The target is purine nucleoside phosphorylase from Pseudomonadota.

Its sequence is: MQVFYTTREGGHSKDPYRGFNVGLHVGDLEQSVRQNRAQLLDCLPAGTRIAWLNQVHGTRVVPACDSADVPVSADGSWTGDTKIACAVMVADCLPVLLSDRRGSVVAAVHAGWRGLAAGVLESAVAAMKVAPQEVCAWLGPAIGRDSFEVGPEVSRAFIDNDNRADSCFRPSDNRPGHYLADLPALAEQRLRGLGLIQVQAFEACTVSEPERFFSYRRDGATGRMACLILRNP

We start from this 75-residue minibinder: MEKKQLKELIEEVERLGEEYIRKGKTPYELHKEVLRRMKKHKNPKVRKFARKMELLFAMDVEDMAKAIVERIKRL

The predicted pose of the binder on its target:
Amino acid sequence: MQVFYTTREGGHSKDPYRGFNVGLHVGDLEQSVRQNRAQLLDCLPAGTRIAWLNQVHGTRVVPACDSADVPVSADGSWTGDTKIACAVMVADCLPVLLSDRRGSVVAAVHAGWRGLAAGVLESAVAAMKVAPQEVCAWLGPAIGRDSFEVGPEVSRAFIDNDNRADSCFRPSDNRPGHYLADLPALAEQRLRGLGLIQVQAFEACTVSEPERFFSYRRDGATGRMACLILRNP
Amino acid sequence: MEKKQLKELIEEVERLGEEYIRKGKTPYELHKEVLRRMKKHKNPKVRKFARKMELLFAMDVEDMAKAIVERIKRL
Repeated sequence: MQVFYTTREGGHSKDPYRGFNVGLHVGDLEQSVRQNRAQLLDCLPAGTRIAWLNQVHGTRVVPACDSADVPVSADGSWTGDTKIACAVMVADCLPVLLSDRRGSVVAAVHAGWRGLAAGVLESAVAAMKVAPQEVCAWLGPAIGRDSFEVGPEVSRAFIDNDNRADSCFRPSDNRPGHYLADLPALAEQRLRGLGLIQVQAFEACTVSEPERFFSYRRDGATGRMACLILRNP
Repeated sequence: MEKKQLKELIEEVERLGEEYIRKGKTPYELHKEVLRRMKKHKNPKVRKFARKMELLFAMDVEDMAKAIVERIKRL
């Protein structure tokens, strides 16, 4: 299997969506997005389809074939088909790419804090129908621990469910009663709790690198990067 | 594209990958350097392919080098 992400570099989109925006739902020109998506598809093996999703920050994970022609509302997809790429779009929310060790089943998950707290990763691992110890995870570009300021309702959503999540929050110096959240660490705790052994972190923050990444927290109206996983032919 | 040119490109990418692992460089840096070299290649098919490749990044150096090599093999 192969795991990829895109950056904002390249593409046909103009400010505030400059340059390689793949999100149709963000206010960019549809023609620019479709040109960018065509470029992305051309980078994949011939005959591959991309299973785009209408992401709603929920916990629904679907077979990728259900979303390969017309996007369905879900925050994750899985497949055993070598001709379908599982994909999620992000601008700060955490993308999680999943595969078993043999690469027989792959999944892509959009994990904003709401979906993560509500169990979207648990839904995705269950949908793959392989032993969790055989599942590997790659965390893609997301908002980093020094940038993700949240209110107390977010910390309670995790800590009330599992007090180990407390280690993923620290008080914000900039806003009393708020916290800085480590979204990748929260996801890793959930994945390891399910039994995953191999979880690979991403070592960049989408907020901190404006020439490389789109970030909703930094810019508001902005584009979306893609994260993809596909099986080898 | 000629098999000799493909083999030479693959070997160059593999050497850079090994170097970047030793030096602790990132997969992003590896990808950008490979693209820079391919954009200067004498064969216009290689230059066109470099522009096509610039969109996808892998999560570590080993996977980035593999992804580039597998894409070159399809030329």

Every structure and binding outcome here is a computed prediction, with no laboratory measurement behind it.

Our first variant carries F57V, in the binder's strand, and it is predicted to strengthen binding. The phenylalanine lies against the target's Y5 and T7. Valine gives up T7 but keeps both the contact with Y5 and the backbone hydrogen bond to it. Branched at its beta carbon, valine favors an extended backbone, which may steady this pairing of strands. This variant becomes the incumbent, the design we build on and compare against.

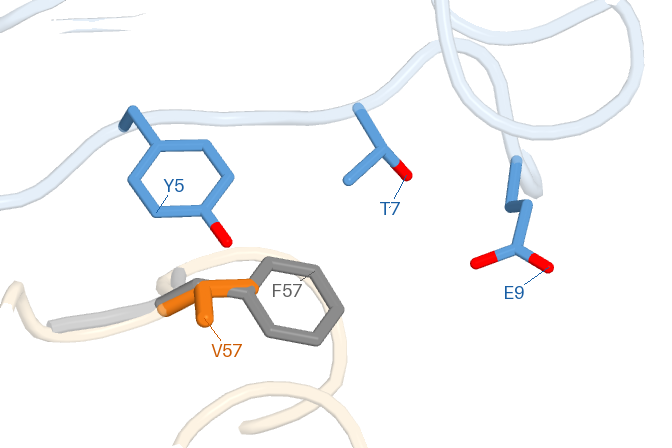
F57V is shown beside target Y5, T7 and E9, with the old side chain gray, the new one orange and the target's residues blue. Dashes in these pictures mark polar contacts in a single prediction; only those that persist from model to model count as bonds in the text.

Next come A67H and R71L together, in the binder's fourth helix, and the pair outperforms the incumbent in silico. Histidine touches the target's F4, as alanine does, perhaps offering that ring more surface. At 71, an arginine that only grazes target F4 and C43 becomes a leucine with no lasting contact. We cannot divide the credit, and both mutations are carried forward.

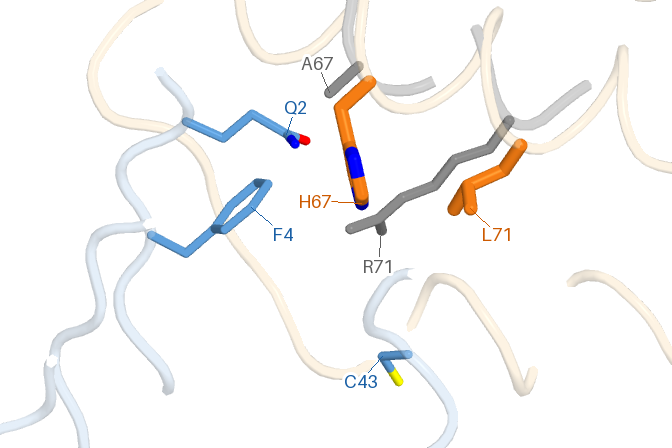
A67H and R71L are shown with target Q2, F4 and C43.

H67L is predicted to be very harmful. Leucine still meets the target's F4, so the contacts alone don't explain the drop. Histidine's flat, polar ring may suit this spot better than an aliphatic side chain.

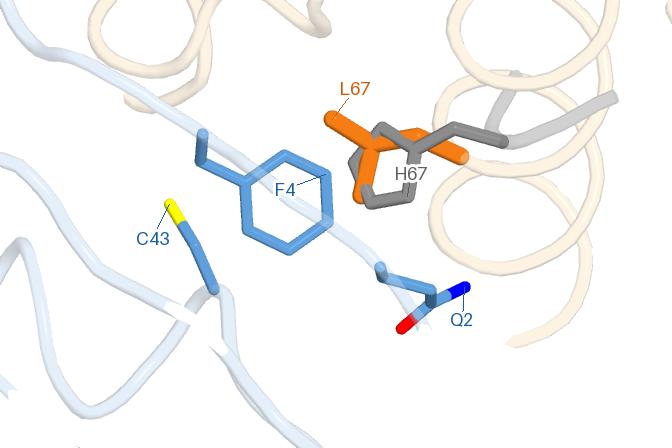
H67L is shown with target Q2, F4 and C43.

In the binder's second helix, Y28N gives a far poorer predicted binder. Tyrosine hydrogen-bonds to the target's E9 and rests against R212, whereas asparagine only brushes Y5 and R212. It is probably too short to span the gap.

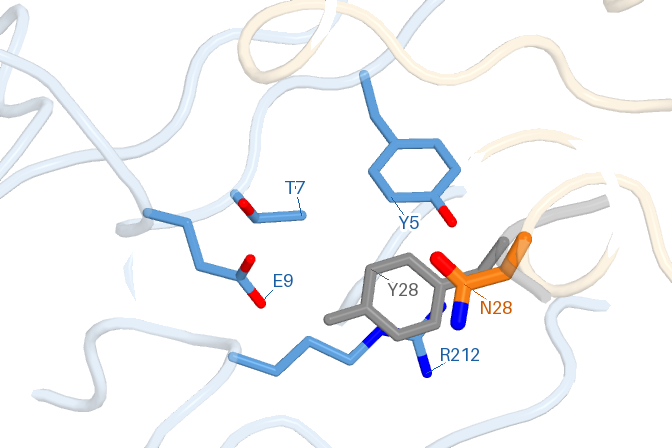
Y28N is shown with target Y5, T7, E9 and R212.

Back in the strand, L56I is predicted to weaken binding. Leucine nestles among the target's F4, L40 and C43, a hydrophobic patch where strand meets helix. Isoleucine leaves that patch for target Y5, taking over the backbone hydrogen bond from binder V57, while binder L55 moves onto F4 and L40. The strand appears to slip by a residue, suggesting that shape matters here as well as hydrophobicity.

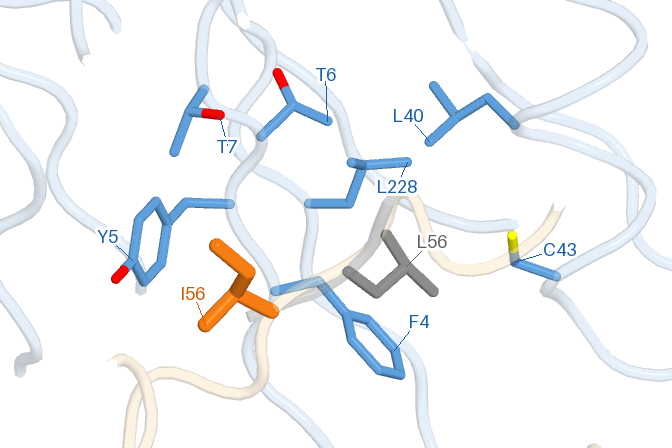
L56I is shown with target F4, Y5, L40 and C43.

L56V underperforms badly in silico. Valine also trades the hydrophobic patch for contact and a backbone bond with target Y5. Both replacements branch close to the backbone, and may lack the reach that leucine gets by branching farther out.

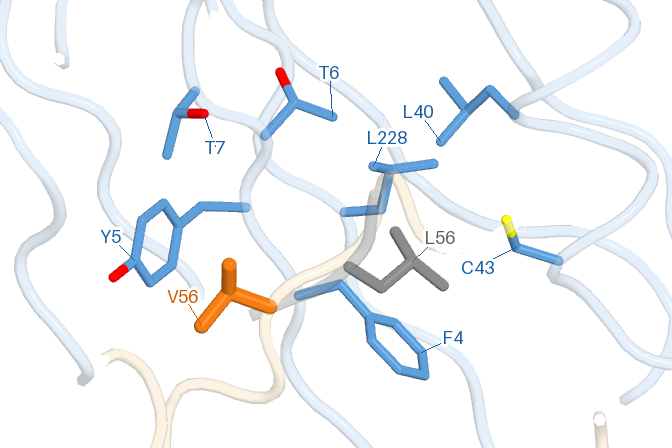
L56V is shown with target F4, Y5, L40 and C43.

One position along, V57Y is predicted to impair binding. Tyrosine keeps valine's interactions with target Y5, reaches T7 and adds a hydrogen bond to E9, so extra contacts are no guarantee. With both phenylalanine and tyrosine trailing valine, a bulky ring seems a poorer fit here.

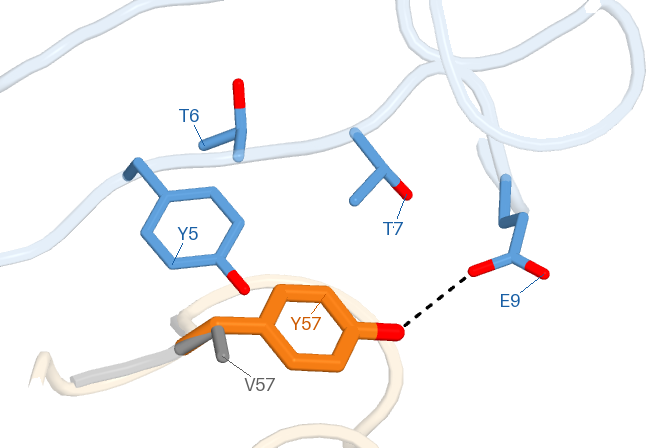
V57Y is shown with target Y5, T7 and E9.

D60E, in the loop after the binder's strand, is predicted to be harmful. Aspartate has no regular partner on the target, while the longer glutamate hydrogen-bonds to W138 and Q200. Next door, binder M59 loses a backbone hydrogen bond to target Q200 and gains one with V3. That rearrangement may cost more than the new bonds return.

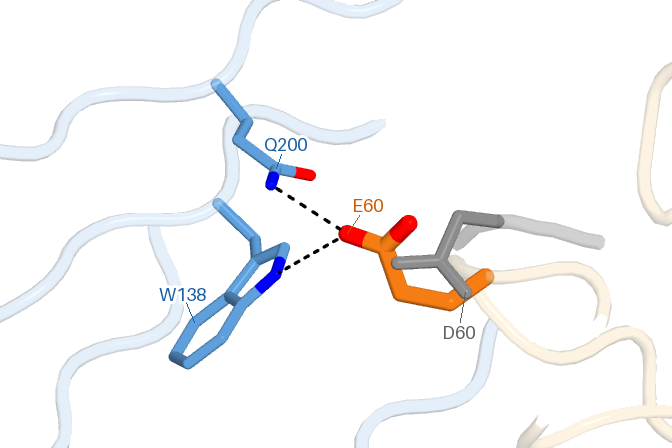
D60E is shown with target W138 and Q200.

With T26H, in the loop before the binder's second helix, we get a poorer predicted binder. Threonine makes no consistent contact, and histidine reaches the target's E203. However, binder E54 now sits near target E9, and repulsion between those acids could explain the loss.

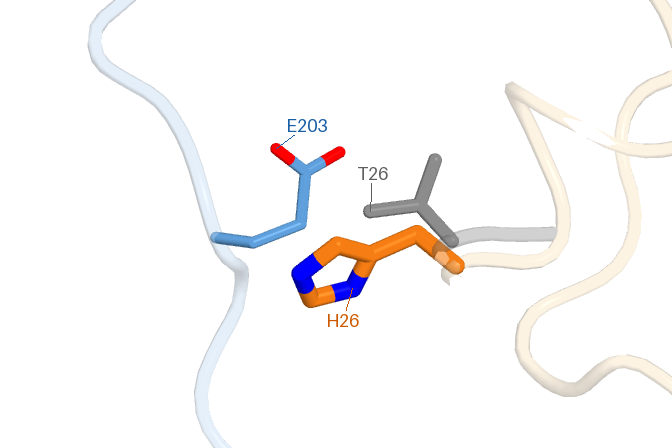
T26H is shown with target E203.

Now we combine Y28N and H67N, and the variant is predicted to weaken binding severely. It cannot be placed reliably on the target, so we have no new contacts to read. It removes the rings that meet target E9 and R212 on one side and F4 on the other. Since Y28N already fares badly alone, the share of H67N is unclear.

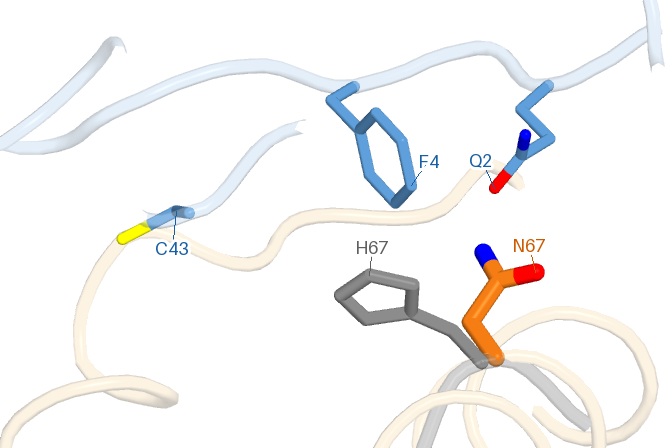
H67N is shown with target Q2, F4 and C43, with the variant laid onto the incumbent's pose.

Pairing P27N with V57S is predicted to impair binding greatly. Position 27, in the binder's second helix, has no stable target contact before or after, and serine keeps valine's contact and backbone bond with target Y5. Losing proline's rigidity or valine's hydrophobic, strand-favoring side chain could be responsible, but we cannot separate the two.

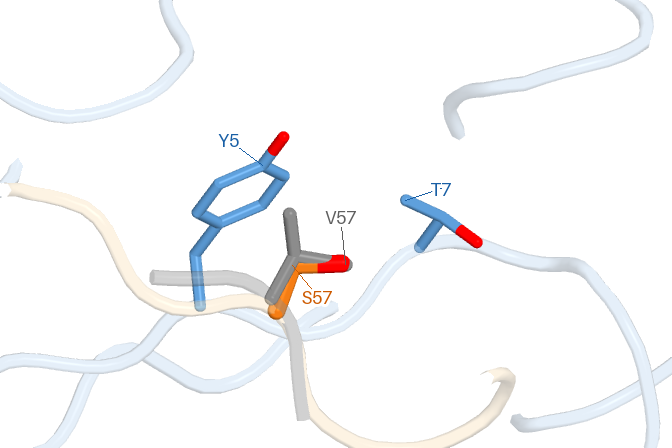
V57S is shown with target Y5 and T7.

A58L, also in the strand, is a much poorer predicted binder. Both alanine and leucine touch the target's F4, but with leucine present, binder H67 loses its hold on that ring. Although binder M59 gains a backbone bond with target V3, the larger side chain plausibly crowds the histidine out.

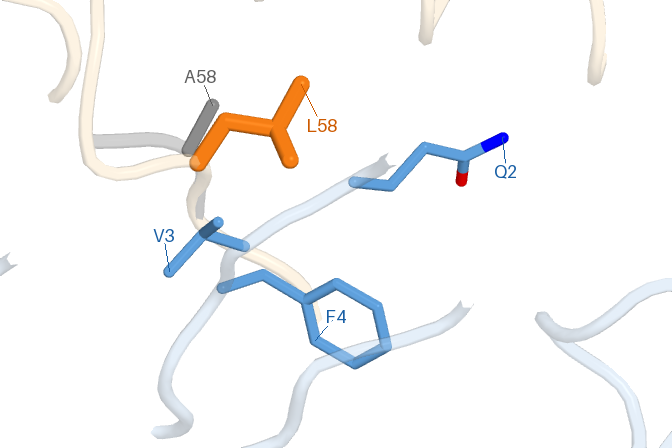
A58L is shown with target Q2, V3 and F4.

L55P, in the loop leading into the binder's strand, is predicted to improve binding. Leucine contacts the target's F20, Q39 and C43. Proline keeps only F20 of these, but forms a backbone hydrogen bond with T7. Elsewhere, binder Y28 settles against target T7 and E9, and binder K52 gains a backbone hydrogen bond to Q39, though binder L56 lets go of C43. Proline's constrained ring may hold the loop in a shape that extends the strand pairing. This is our new incumbent.

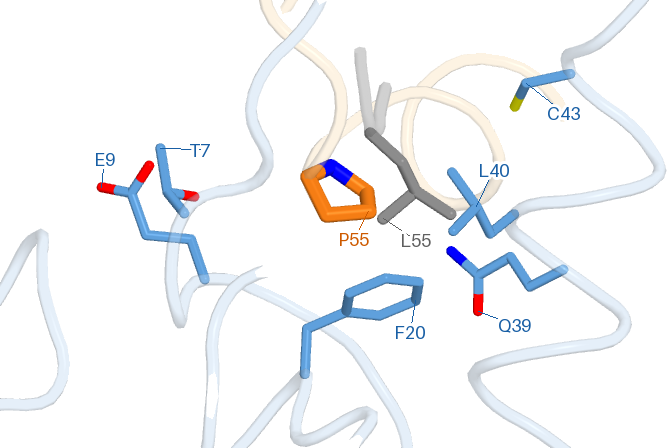
L55P is shown with target T7, F20, Q39 and C43.

On that background, Y28E underperforms in silico. Glutamate makes a salt bridge with the target's R212 and a hydrogen bond to Y5, but gives up tyrosine's contacts with T7 and E9. The salt bridge from binder K52 to target D42 also disappears. The new charge pair apparently fails to repay those losses.

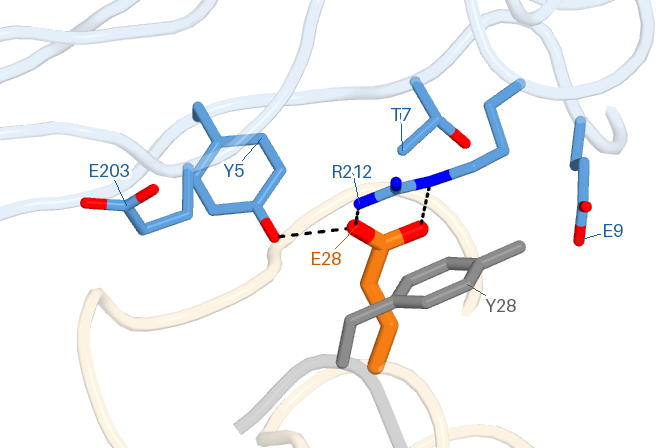
Y28E is shown with target Y5, T7, E9 and R212.

T26I is predicted to be harmless, leaving binding about the same. Isoleucine leans on the target's E203, which threonine only skims, but a hydrocarbon probably gains little from a charged neighbor. The incumbent keeps its threonine.

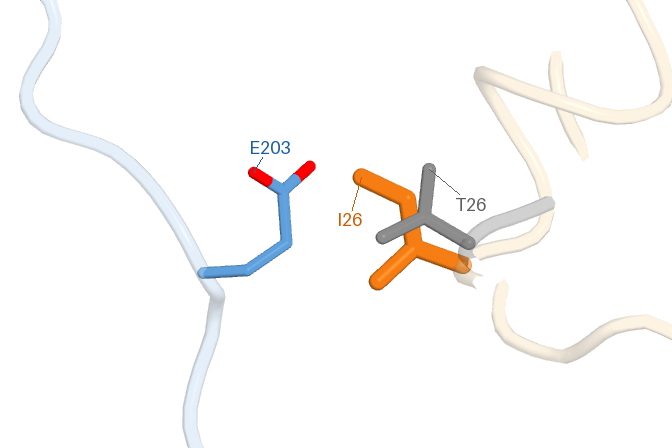
T26I is shown with target E203.

The mutation Y28K is predicted to weaken binding. Lysine still touches the target's R212, but now two positive charges sit together. Target E9 loses both its hydrogen bond from tyrosine and its salt bridge with binder K32. Repulsion and those lost partners probably both contribute.

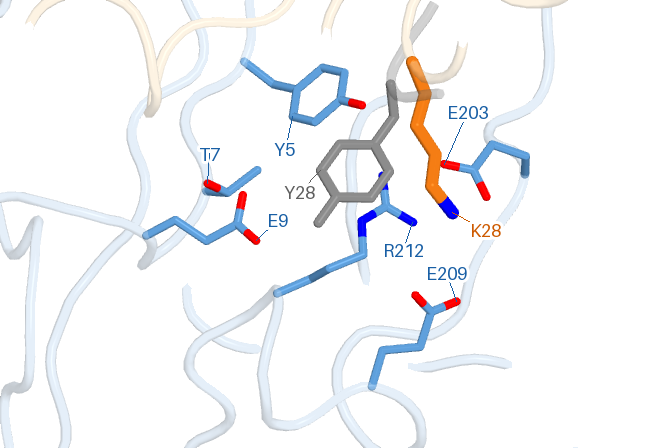
Y28K is shown with target T7, E9 and R212.

In the strand, V57P is predicted to be very harmful, and no dependable bound arrangement emerges. Valine pairs its backbone with the target's Y5. Proline has no amide hydrogen to donate and fits poorly within a strand, so it likely disrupts that pairing.

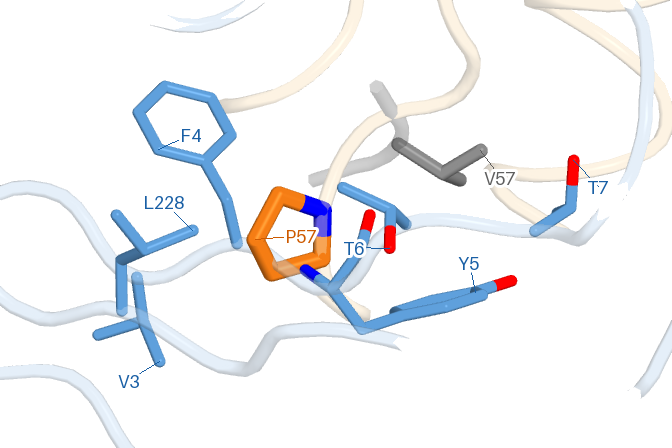
V57P is shown with target F4, Y5, T6 and T7, with the variant laid onto the incumbent's pose.

The best of the series therefore carries L55P, F57V, A67H and R71L, and it is a far better predicted binder than the start. Its sequence is: MEKKQLKELIEEVERLGEEYIRKGKTPYELHKEVLRRMKKHKNPKVRKFARKMEPLVAMDVEDMAKHIVELIKRL

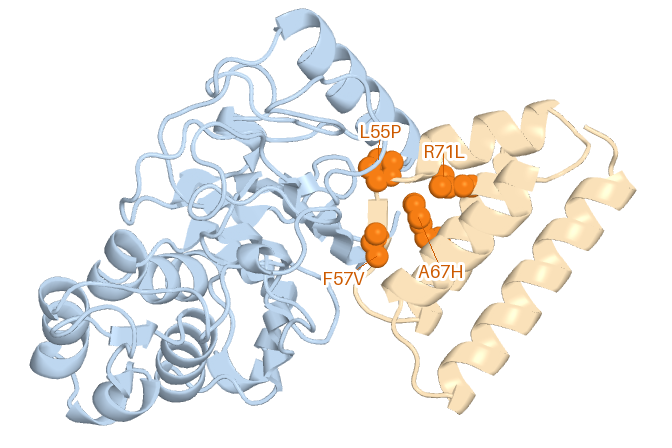
The whole final complex is shown with the target pale blue, the binder pale orange and the side chains that differ from the start as orange spheres.

So what does this target want? The predictions favor a short binder strand paired with the target's own, and the final interface is modelled with confidence: backbone hydrogen bonds join binder P55, V57 and M59 to target T7, Y5 and V3, respectively. They favor proline at 55, just before the strand, leucine at 56 to reach target F4 and L40, compact valine at 57, and a small alanine at 58 that lets binder H67 share F4. Binder M59, never varied, lies among the target's V3, Y5, W138 and F202.

Around that core, the predictions favor tyrosine at 28, which spans target T7, E9 and R212 and beats the shorter polar, acidic and basic alternatives tried. Binder K32 and K52 form salt bridges with target E9 and D42, and binder L71 ends up against C43, though none of these is tested alone. The predictions argue against beta-branching at 56, aromatic rings or proline at 57, leucine at 58 or 67, glutamate at 60, and bringing like charges together. Throughout, a new contact has to be weighed against what it displaces.